# Binding a charged helical face and its adjoining loop on CutA

This site on the divalent-cation tolerance protein CutA, from the Parcubacteria group, posed a largely polar problem. A binder had to meet helices studded with glutamate and lysine, plus a loop with exposed backbone groups, all of which could already hydrogen-bond with water. Every structure and every shift in binding described here was computed, and none was checked by experiment.

Target sequence: MTILYLVAANESEADEIAASLLEQKLIACAKKFETKSIFRWQGEIKKASEVILLLETEDRLFDEIEKEIAKVHSHKTFVLASIPTDKVSRGVKEWLEEELKQP

Starting minibinder, 91 residues: GLILSLPGYVFDWDEIRVTQLGEEPLPDIFQDEDKSYIRLKLKNGNKVVFKFYPDEIEIFVRKKDSKGKWSDSIVVPKSEASSEKLLELVQ

The predicted pose of the binder on its target:
């Protein structure tokens, strides 16, 4: 199992991305968190309300997921980071095999 | 031209700006100094993303029966862009 950390510009964008990825079986789950961000951009410190998605999937799907997100994401540059897991609880591997797009 | 009209939206090439006309869906417009972005749903159920750049428009279409899949990029140069052509491409 791999967890992908994604930052979406707002809830509507996060919902569109999650729906597309779930329907294509590119992710098994999306956990959605509203957040307030403070960040550096073009030499300045900026603030924004943003949405974090934690996407539960497999590493083999990363490139396809990135391509699909890029079509819908309002920003040309967006944060998508892979977080590999070491161990998962019993049944999670079988769940991912059942729900994710096959190789 | 300098102005493109879409159903419910107007795009100004000089300002790189999309303006929503009248209606109040949730905000689906994002703007920077060098691009504008709109996401909208058509009456036929298709969802569309327009990305407006200074010299071209990039278009993605998600048809209602595509099982969530968005099209590959469709690129229209500014010199070829018209409201009629854009609307035809997303049907």
């Amino acid at each position: 199992m791999t967890i992908l950390y994604l930052v979406a510009a707002n809830e509507s964008e996060a919902d569109e991305i999650a729906a597309s990825l779930l329907e294509q079986k590119l992710i098994a789950c999306a956990k959605k968190f509203e957040t307030k961000s403070i960040f550096r951009w073009q030499g300045e410190i900026k603030k924004a309300s943003e949405v974090i998605l934690l996407l539960e999937t497999e590493d083999r799907l990363f490139d396809e997921i990135e391509k699909e997100i890029a079509k819908v994401h309002s920003h040309k540059t967006f944060v998508l980071a892979s977080i590999p897991t070491d161990k998962v609880s019993r049944g999670v591997k079988e769940w991912l095999e059942e729900e994710l797009k096959q190789p | 031209g300098l102005i493109l009209s879409l159903p419910g939206y107007v795009f100004d090439w000089d300002e790189i700006r999309v303006t929503q006309l009248g209606e109040e869906p949730l905000p689906d417009i994002f703007q920077d100094e060098d691009k504008s972005y709109i996401r909208l749903k058509l009456k036929n159920g298709n969802k569309v993303v327009f990305k407006f750049y200074p010299d071209e428009i990039e278009i993605f279409v998600r048809k209602k029966d595509s099982k969530g899949k968005w099209s590959d990029s469709i690129v229209v140069p500014k010199s070829e862009a018209s409201s009629e052509k854009l609307l035809e491409l997303v049907q």

Each variant was compared with the parent sequence, the best design up to that point. Target residues are labelled as such, and all others belong to the binder.

## The helix end and its loop

With K35Q+K51Y+F60Y+K69E, computed binding went down sharply. In the parent, K35 and K51 had hydrogen-bonded to the backbone of target S74 and A70, while F60 lay against target K71 and K69 against target Q24. The variant could not be docked reliably, so its contacts were unknown. Replacing two flexible donors together may have loosened the hold on the target backbone.

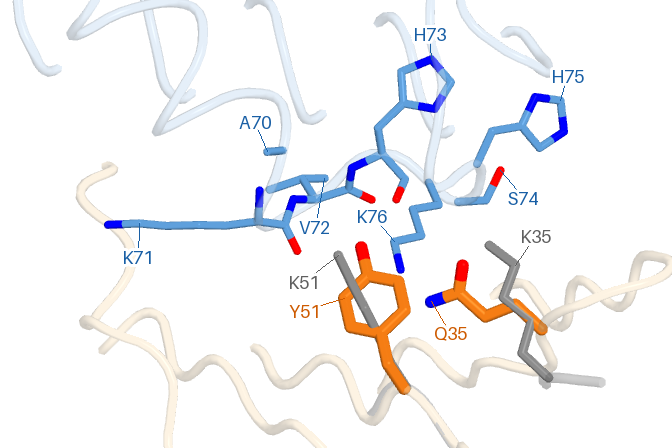
K51Y and K35Q overlaid on the parent's pose near target A70 to K76, with old side chains gray, new ones orange and target residues blue. Dashes in these pictures mark polar contacts in a single prediction; the text goes by what most predictions agree on, which may be fewer bonds.

Y37K+K51H also sent computed binding far down. Y37, on a binder strand, had hydrogen-bonded to the backbone of target V72 and rested on target V72 and S74. No dependable complex emerged. Lysine lacks that flat packing surface, and histidine may have been too short to reach target A70 from position 51.

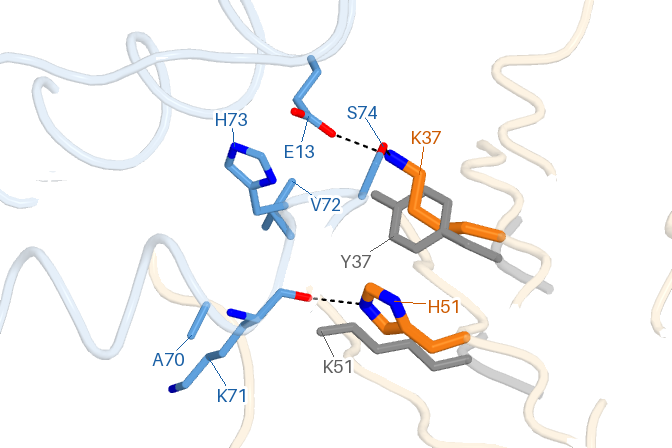
Y37K and K51H beside target A70 to S74.

A large drop in computed binding followed D28E+F30I+K51L+S71L, and the binding mode became uncertain. D28 had only grazed target S12, F30 had leaned on target S74, and S71 had bonded through its backbone to target K71. The clearest chemical loss was at position 51, since a leucine side chain cannot donate a hydrogen bond, but the mutations were not separated.

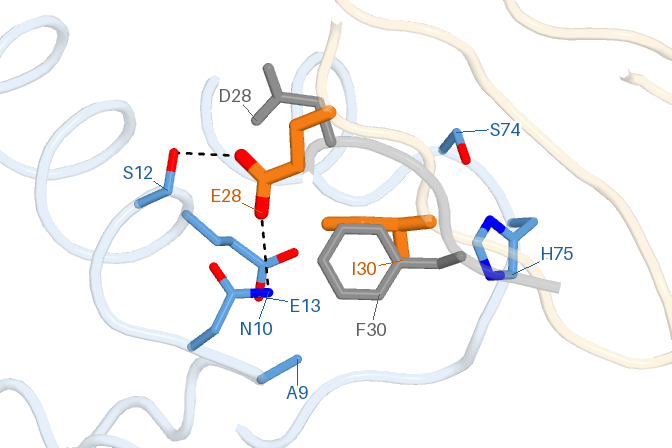
F30I and D28E near target N10, S12, E13 and S74.

For K69T+S71D, computed binding went down steeply, leaving no trustworthy pose. Both mutations sat in a binder loop, where K69 covered target Q24 and the S71 backbone engaged target K71. Threonine offers less reach than lysine, and aspartate might have reshaped the loop or been repelled by nearby target E68.

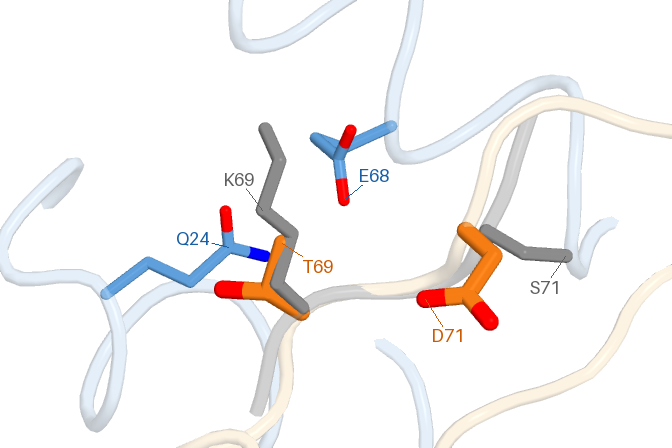
K69T and S71D overlaid on the parent's pose near target Q24 and E68.

F30Y+K35W+Y37N+K69Q lowered computed binding greatly. It changed three residues that had met target S74, along with the lysine on target Q24, and the model found no clear placement. Asparagine probably could not supply both the reach and the packing of Y37, while tryptophan may have crowded the loop.

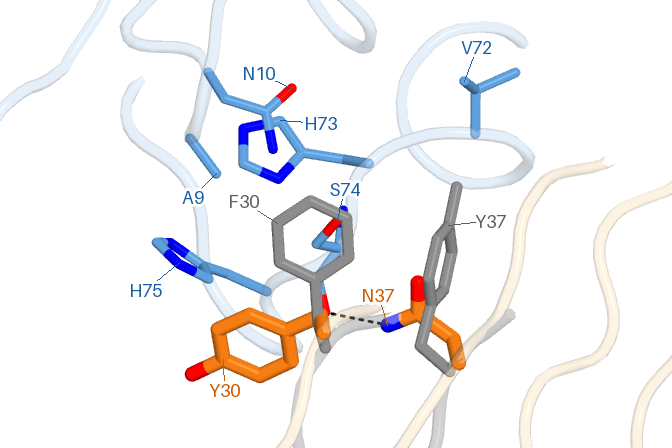
Y37N and F30Y near target N10 and V72 to H75.

## The acidic helix and its edges

Computed binding went far down with F30Y+R39Y+R62T. Besides altering the ring on target S74, this removed two strand arginines. R39 had hydrogen-bonded to target S12 and lain along target E16, and R62 had formed salt bridges with target E16 and E23. The new pose was unresolved, but losing two positive charges opposite an acidic helix was a plausible cause.

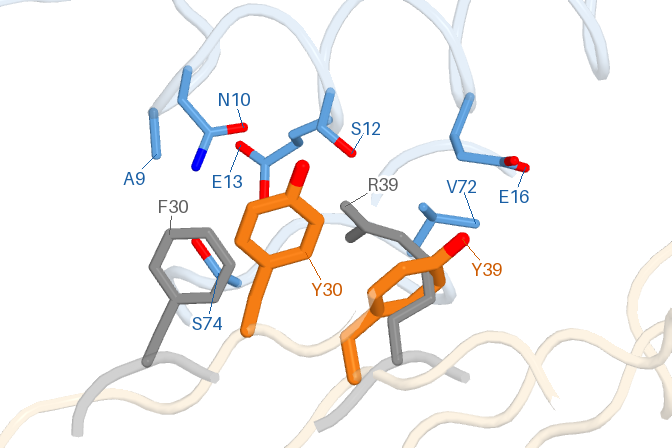
F30Y and R39Y overlaid on the parent's pose near target S12, E13, E16 and S74.

K47Q+F60M+R62L likewise brought a steep fall in computed binding, with no reliable complex. K47 and R62 had both formed salt bridges with target E16, which neutral glutamine and leucine cannot do. Methionine also replaced the ring against target K71, so charge may not have been the whole explanation.

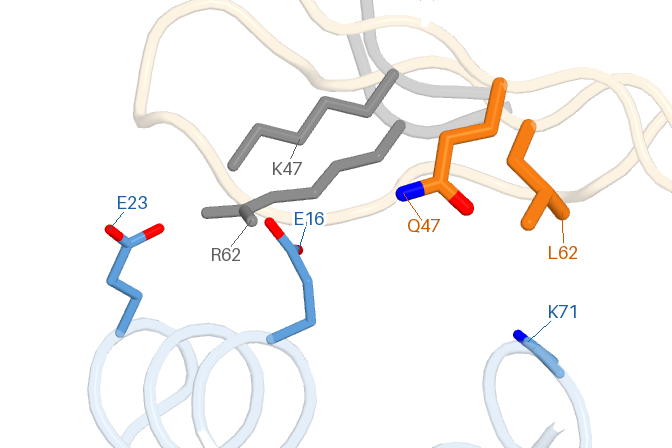
R62L and K47Q overlaid on the parent's pose near target E16, E23 and K71.

With F30Q+I57V, computed binding went up, and this variant became the parent sequence. Q30 rested on target S74 as phenylalanine had, and R39 gained packing against target E13. Position 57 made no lasting target contact with either side chain. Glutamine may have suited the polar surroundings better, though an internal effect of V57 could not be excluded.

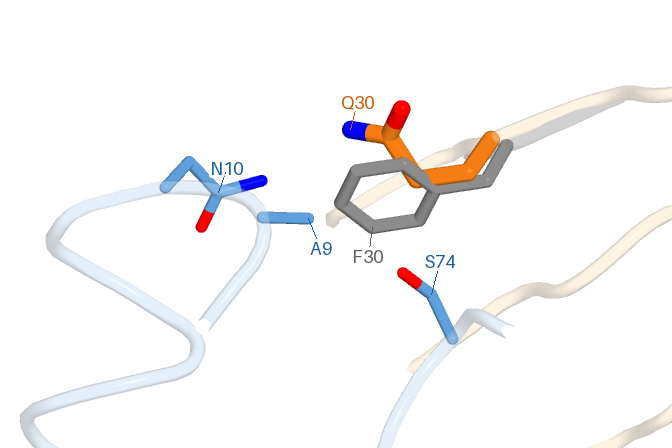
F30Q near target A9, N10 and S74.

D12Q+R17K+E33D+K35H left computed binding about level, and the parent was kept. Positions 12 and 17 had no persistent target contact. E33 had scarcely reached target Q42, whereas D33 hydrogen-bonded to target W41 and Q42. H35 preserved the bond to the target S74 backbone and added packing on target K76. Elsewhere, D34 formed a salt bridge with target K76 and K51 bonded to the target H73 backbone, while R39 lost its packing on target E13. The extra contacts brought no net predicted gain.

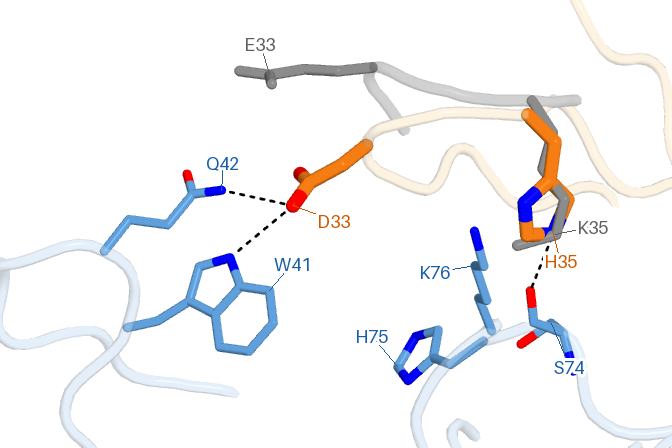
K35H and E33D near target W41, Q42 and S74 to K76.

D28A+R39M+K69D drove computed binding down sharply. In this parent, D28 hydrogen-bonded to target N10 despite lying close to the like charge of target E13, and R39 bonded to both the side chain and backbone of target S12. The variant had no settled pose. Alanine and methionine could not replace those bonds, and D69 reversed the charge beside target Q24.

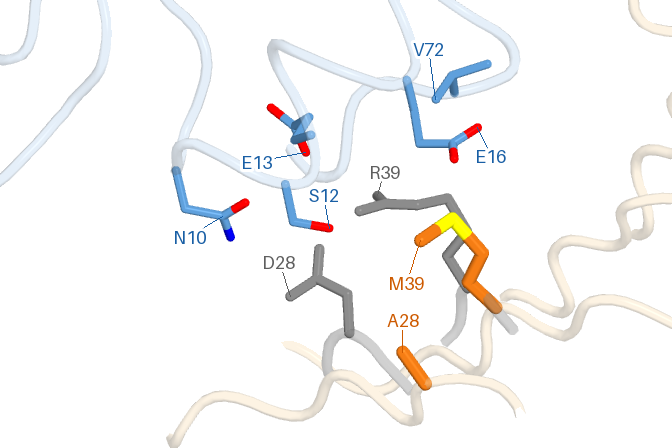
R39M and D28A overlaid on the parent's pose near target N10, S12, E13 and E16.

Under D28L+R39D+K51D, computed binding again went far down and the placement was uncertain. Leucine removed the partner of target N10. The aspartates probably added repulsion, one facing target E13 and E16, the other facing the target A70 backbone, where lysine had served as a donor.

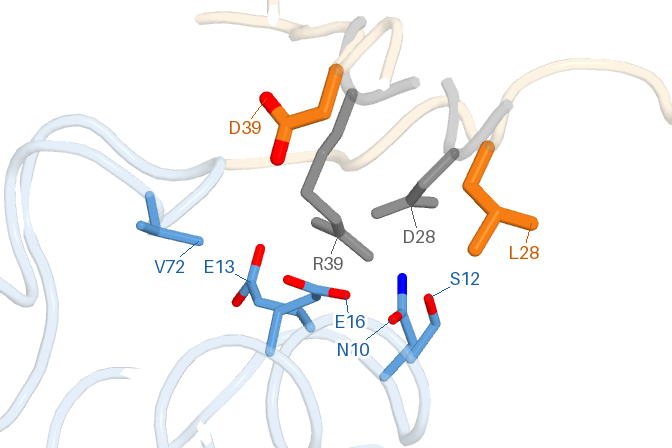
R39D and D28L overlaid on the parent's pose near target N10, S12, E13 and E16.

Q30Y+R39N+K51Q+R62Y produced a large fall in computed binding, without a credible pose. It returned a ring to the position beside target S74 and neutralized the partners of target S12, A70, E16 and E23. The replacements could all donate hydrogen bonds, suggesting that polarity alone did not substitute for the original charge and shape.

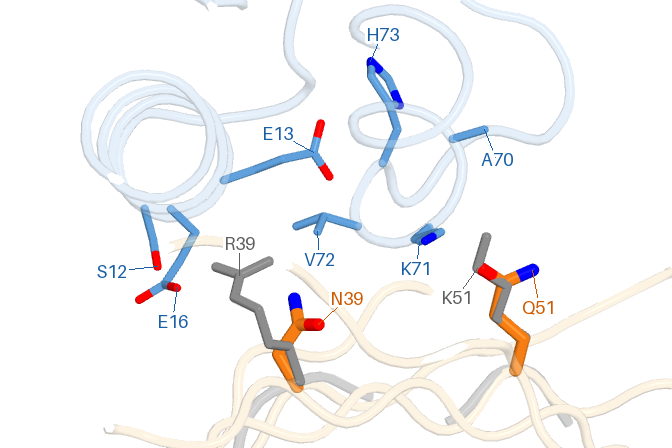
R39N and K51Q overlaid on the parent's pose near target S12, E16 and A70 to H73.

Computed binding went down heavily for Y37Q+R39N+R62K+K69S, which also failed to dock convincingly. Lysine kept the charge facing target E16 and E23. However, the ring across target V72 to S74 was gone, and shorter side chains faced target S12 and Q24. The variant therefore could not show whether lysine would suffice at position 62.

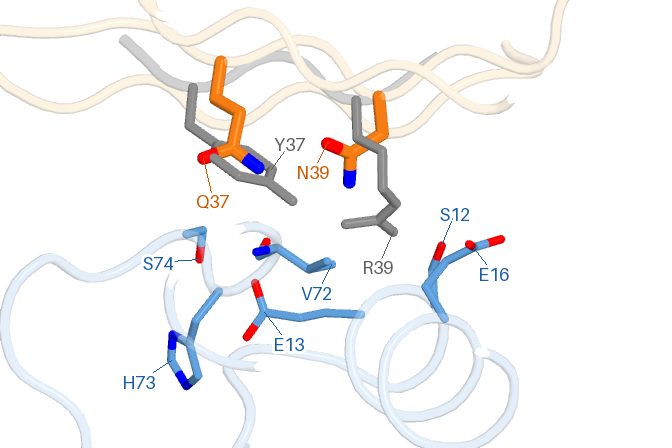
Y37Q and R39N overlaid on the parent's pose near target S12, E16 and V72 to S74.

## The flanking binder loops

D32Q+K35H+W70Y+K78R raised computed binding and was adopted as the parent sequence. Y70 kept tryptophan's packing on target K71 and V72 and its backbone bond to target K71. It also packed against and hydrogen-bonded to target E16, a natural partner for a hydroxyl. Position 32, previously without a stable contact, now lay on target S74 and H75. H35 kept the bond to target S74, and position 78 stayed uninvolved.

Salt bridges appeared from D34 to target K76 and from K69 to target E68, and K51 reached the target H73 backbone, while R39 lost its packing on target E13. The D34 and K51 contacts had also accompanied K35H earlier without a predicted gain, making Y70 and Q32 the likelier contributors, though neither was tested alone.

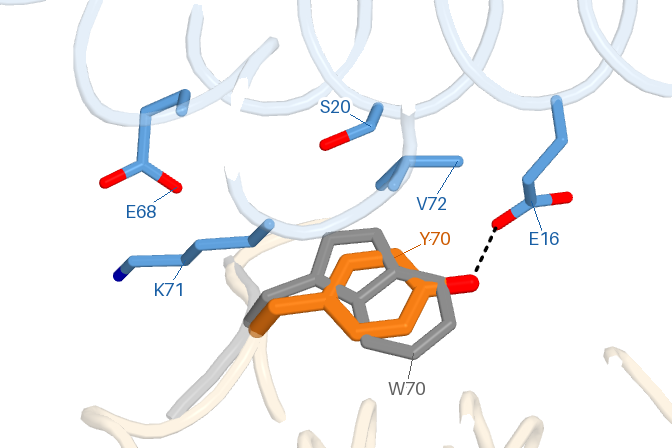
W70Y among target E16, S20, E68, K71 and V72.

With D28K+E33F+V49S+K69R, computed binding went down steeply and no pose could be trusted. In this parent, D28 bonded to target N10, E33 bonded to target W41 and Q42, and V49 brushed target K71 and V72. K69 lay on target Q24 and paired with target E68, near the like charge of target K71. Although K28 might have complemented target E13 and R69 conserved charge, lost hydrogen bonds or a strand weakened by serine may have mattered more.

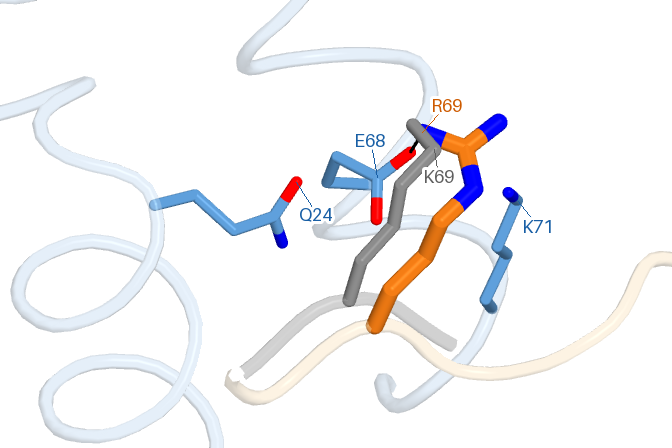
K69R near target Q24, E68 and K71.

E33D+S36I+F60Y sent computed binding up, and all three mutations were carried forward. D33 packed on target W41, giving up glutamate's hydrogen bonds to target W41 and Q42. Y60 lay on target K71 as phenylalanine had, and position 36 still made no regular target contact. These contacts did not explain the gain, although isoleucine, which favors strands, may have steadied the binder.

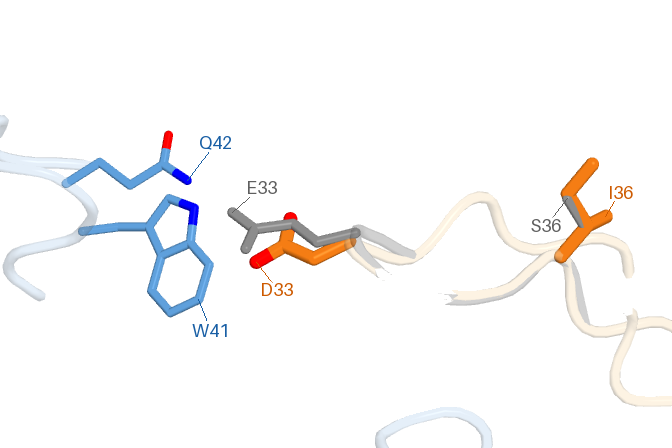
E33D and S36I near target W41 and Q42.

## The interface as a whole

The best design carried F30Q+D32Q+E33D+K35H+S36I+I57V+F60Y+W70Y+K78R. Its computed binding was far above that of the start, and its interface was modelled with confidence.

Final sequence: GLILSLPGYVFDWDEIRVTQLGEEPLPDIQQQDDHIYIRLKLKNGNKVVFKFYPDEVEIYVRKKDSKGKYSDSIVVPRSEASSEKLLELVQ

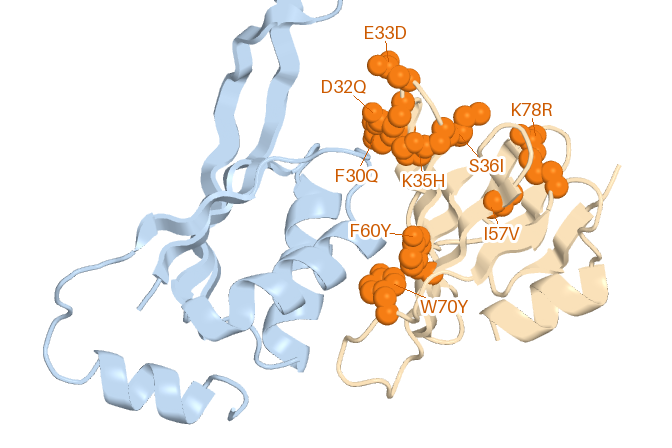
The whole final complex, with the target pale blue, the binder pale orange and side chains that differ from the start as orange spheres.

The predictions favored long, positive side chains opposite the acidic helix: R39 at target S12 and E16, K47 at target E16, and R62 between target E16 and E23. They favored donors for the exposed target backbone, with K51 at target A70 and H73, Y37 at target V72, and histidine or lysine at position 35 for target S74. Aromatic rings at positions 37, 60 and 70 covered target K71 to S74, with Y70 also reaching target E16.

Around that core, the preferred design placed D28 at target N10, D34 at target K76 and D72 at target K71. The G68 backbone met target S20, E23 and Q24, while K69 spanned target Q24 and E68.

The predictions argued against removing the charges at the acidic helix, above all reversing them, and against replacing Y37, K51 or K69. Those warnings came from combined mutations, so each residue's share remained uncertain. The favored variants preserved this core and adjusted its rings, edges and supporting strands.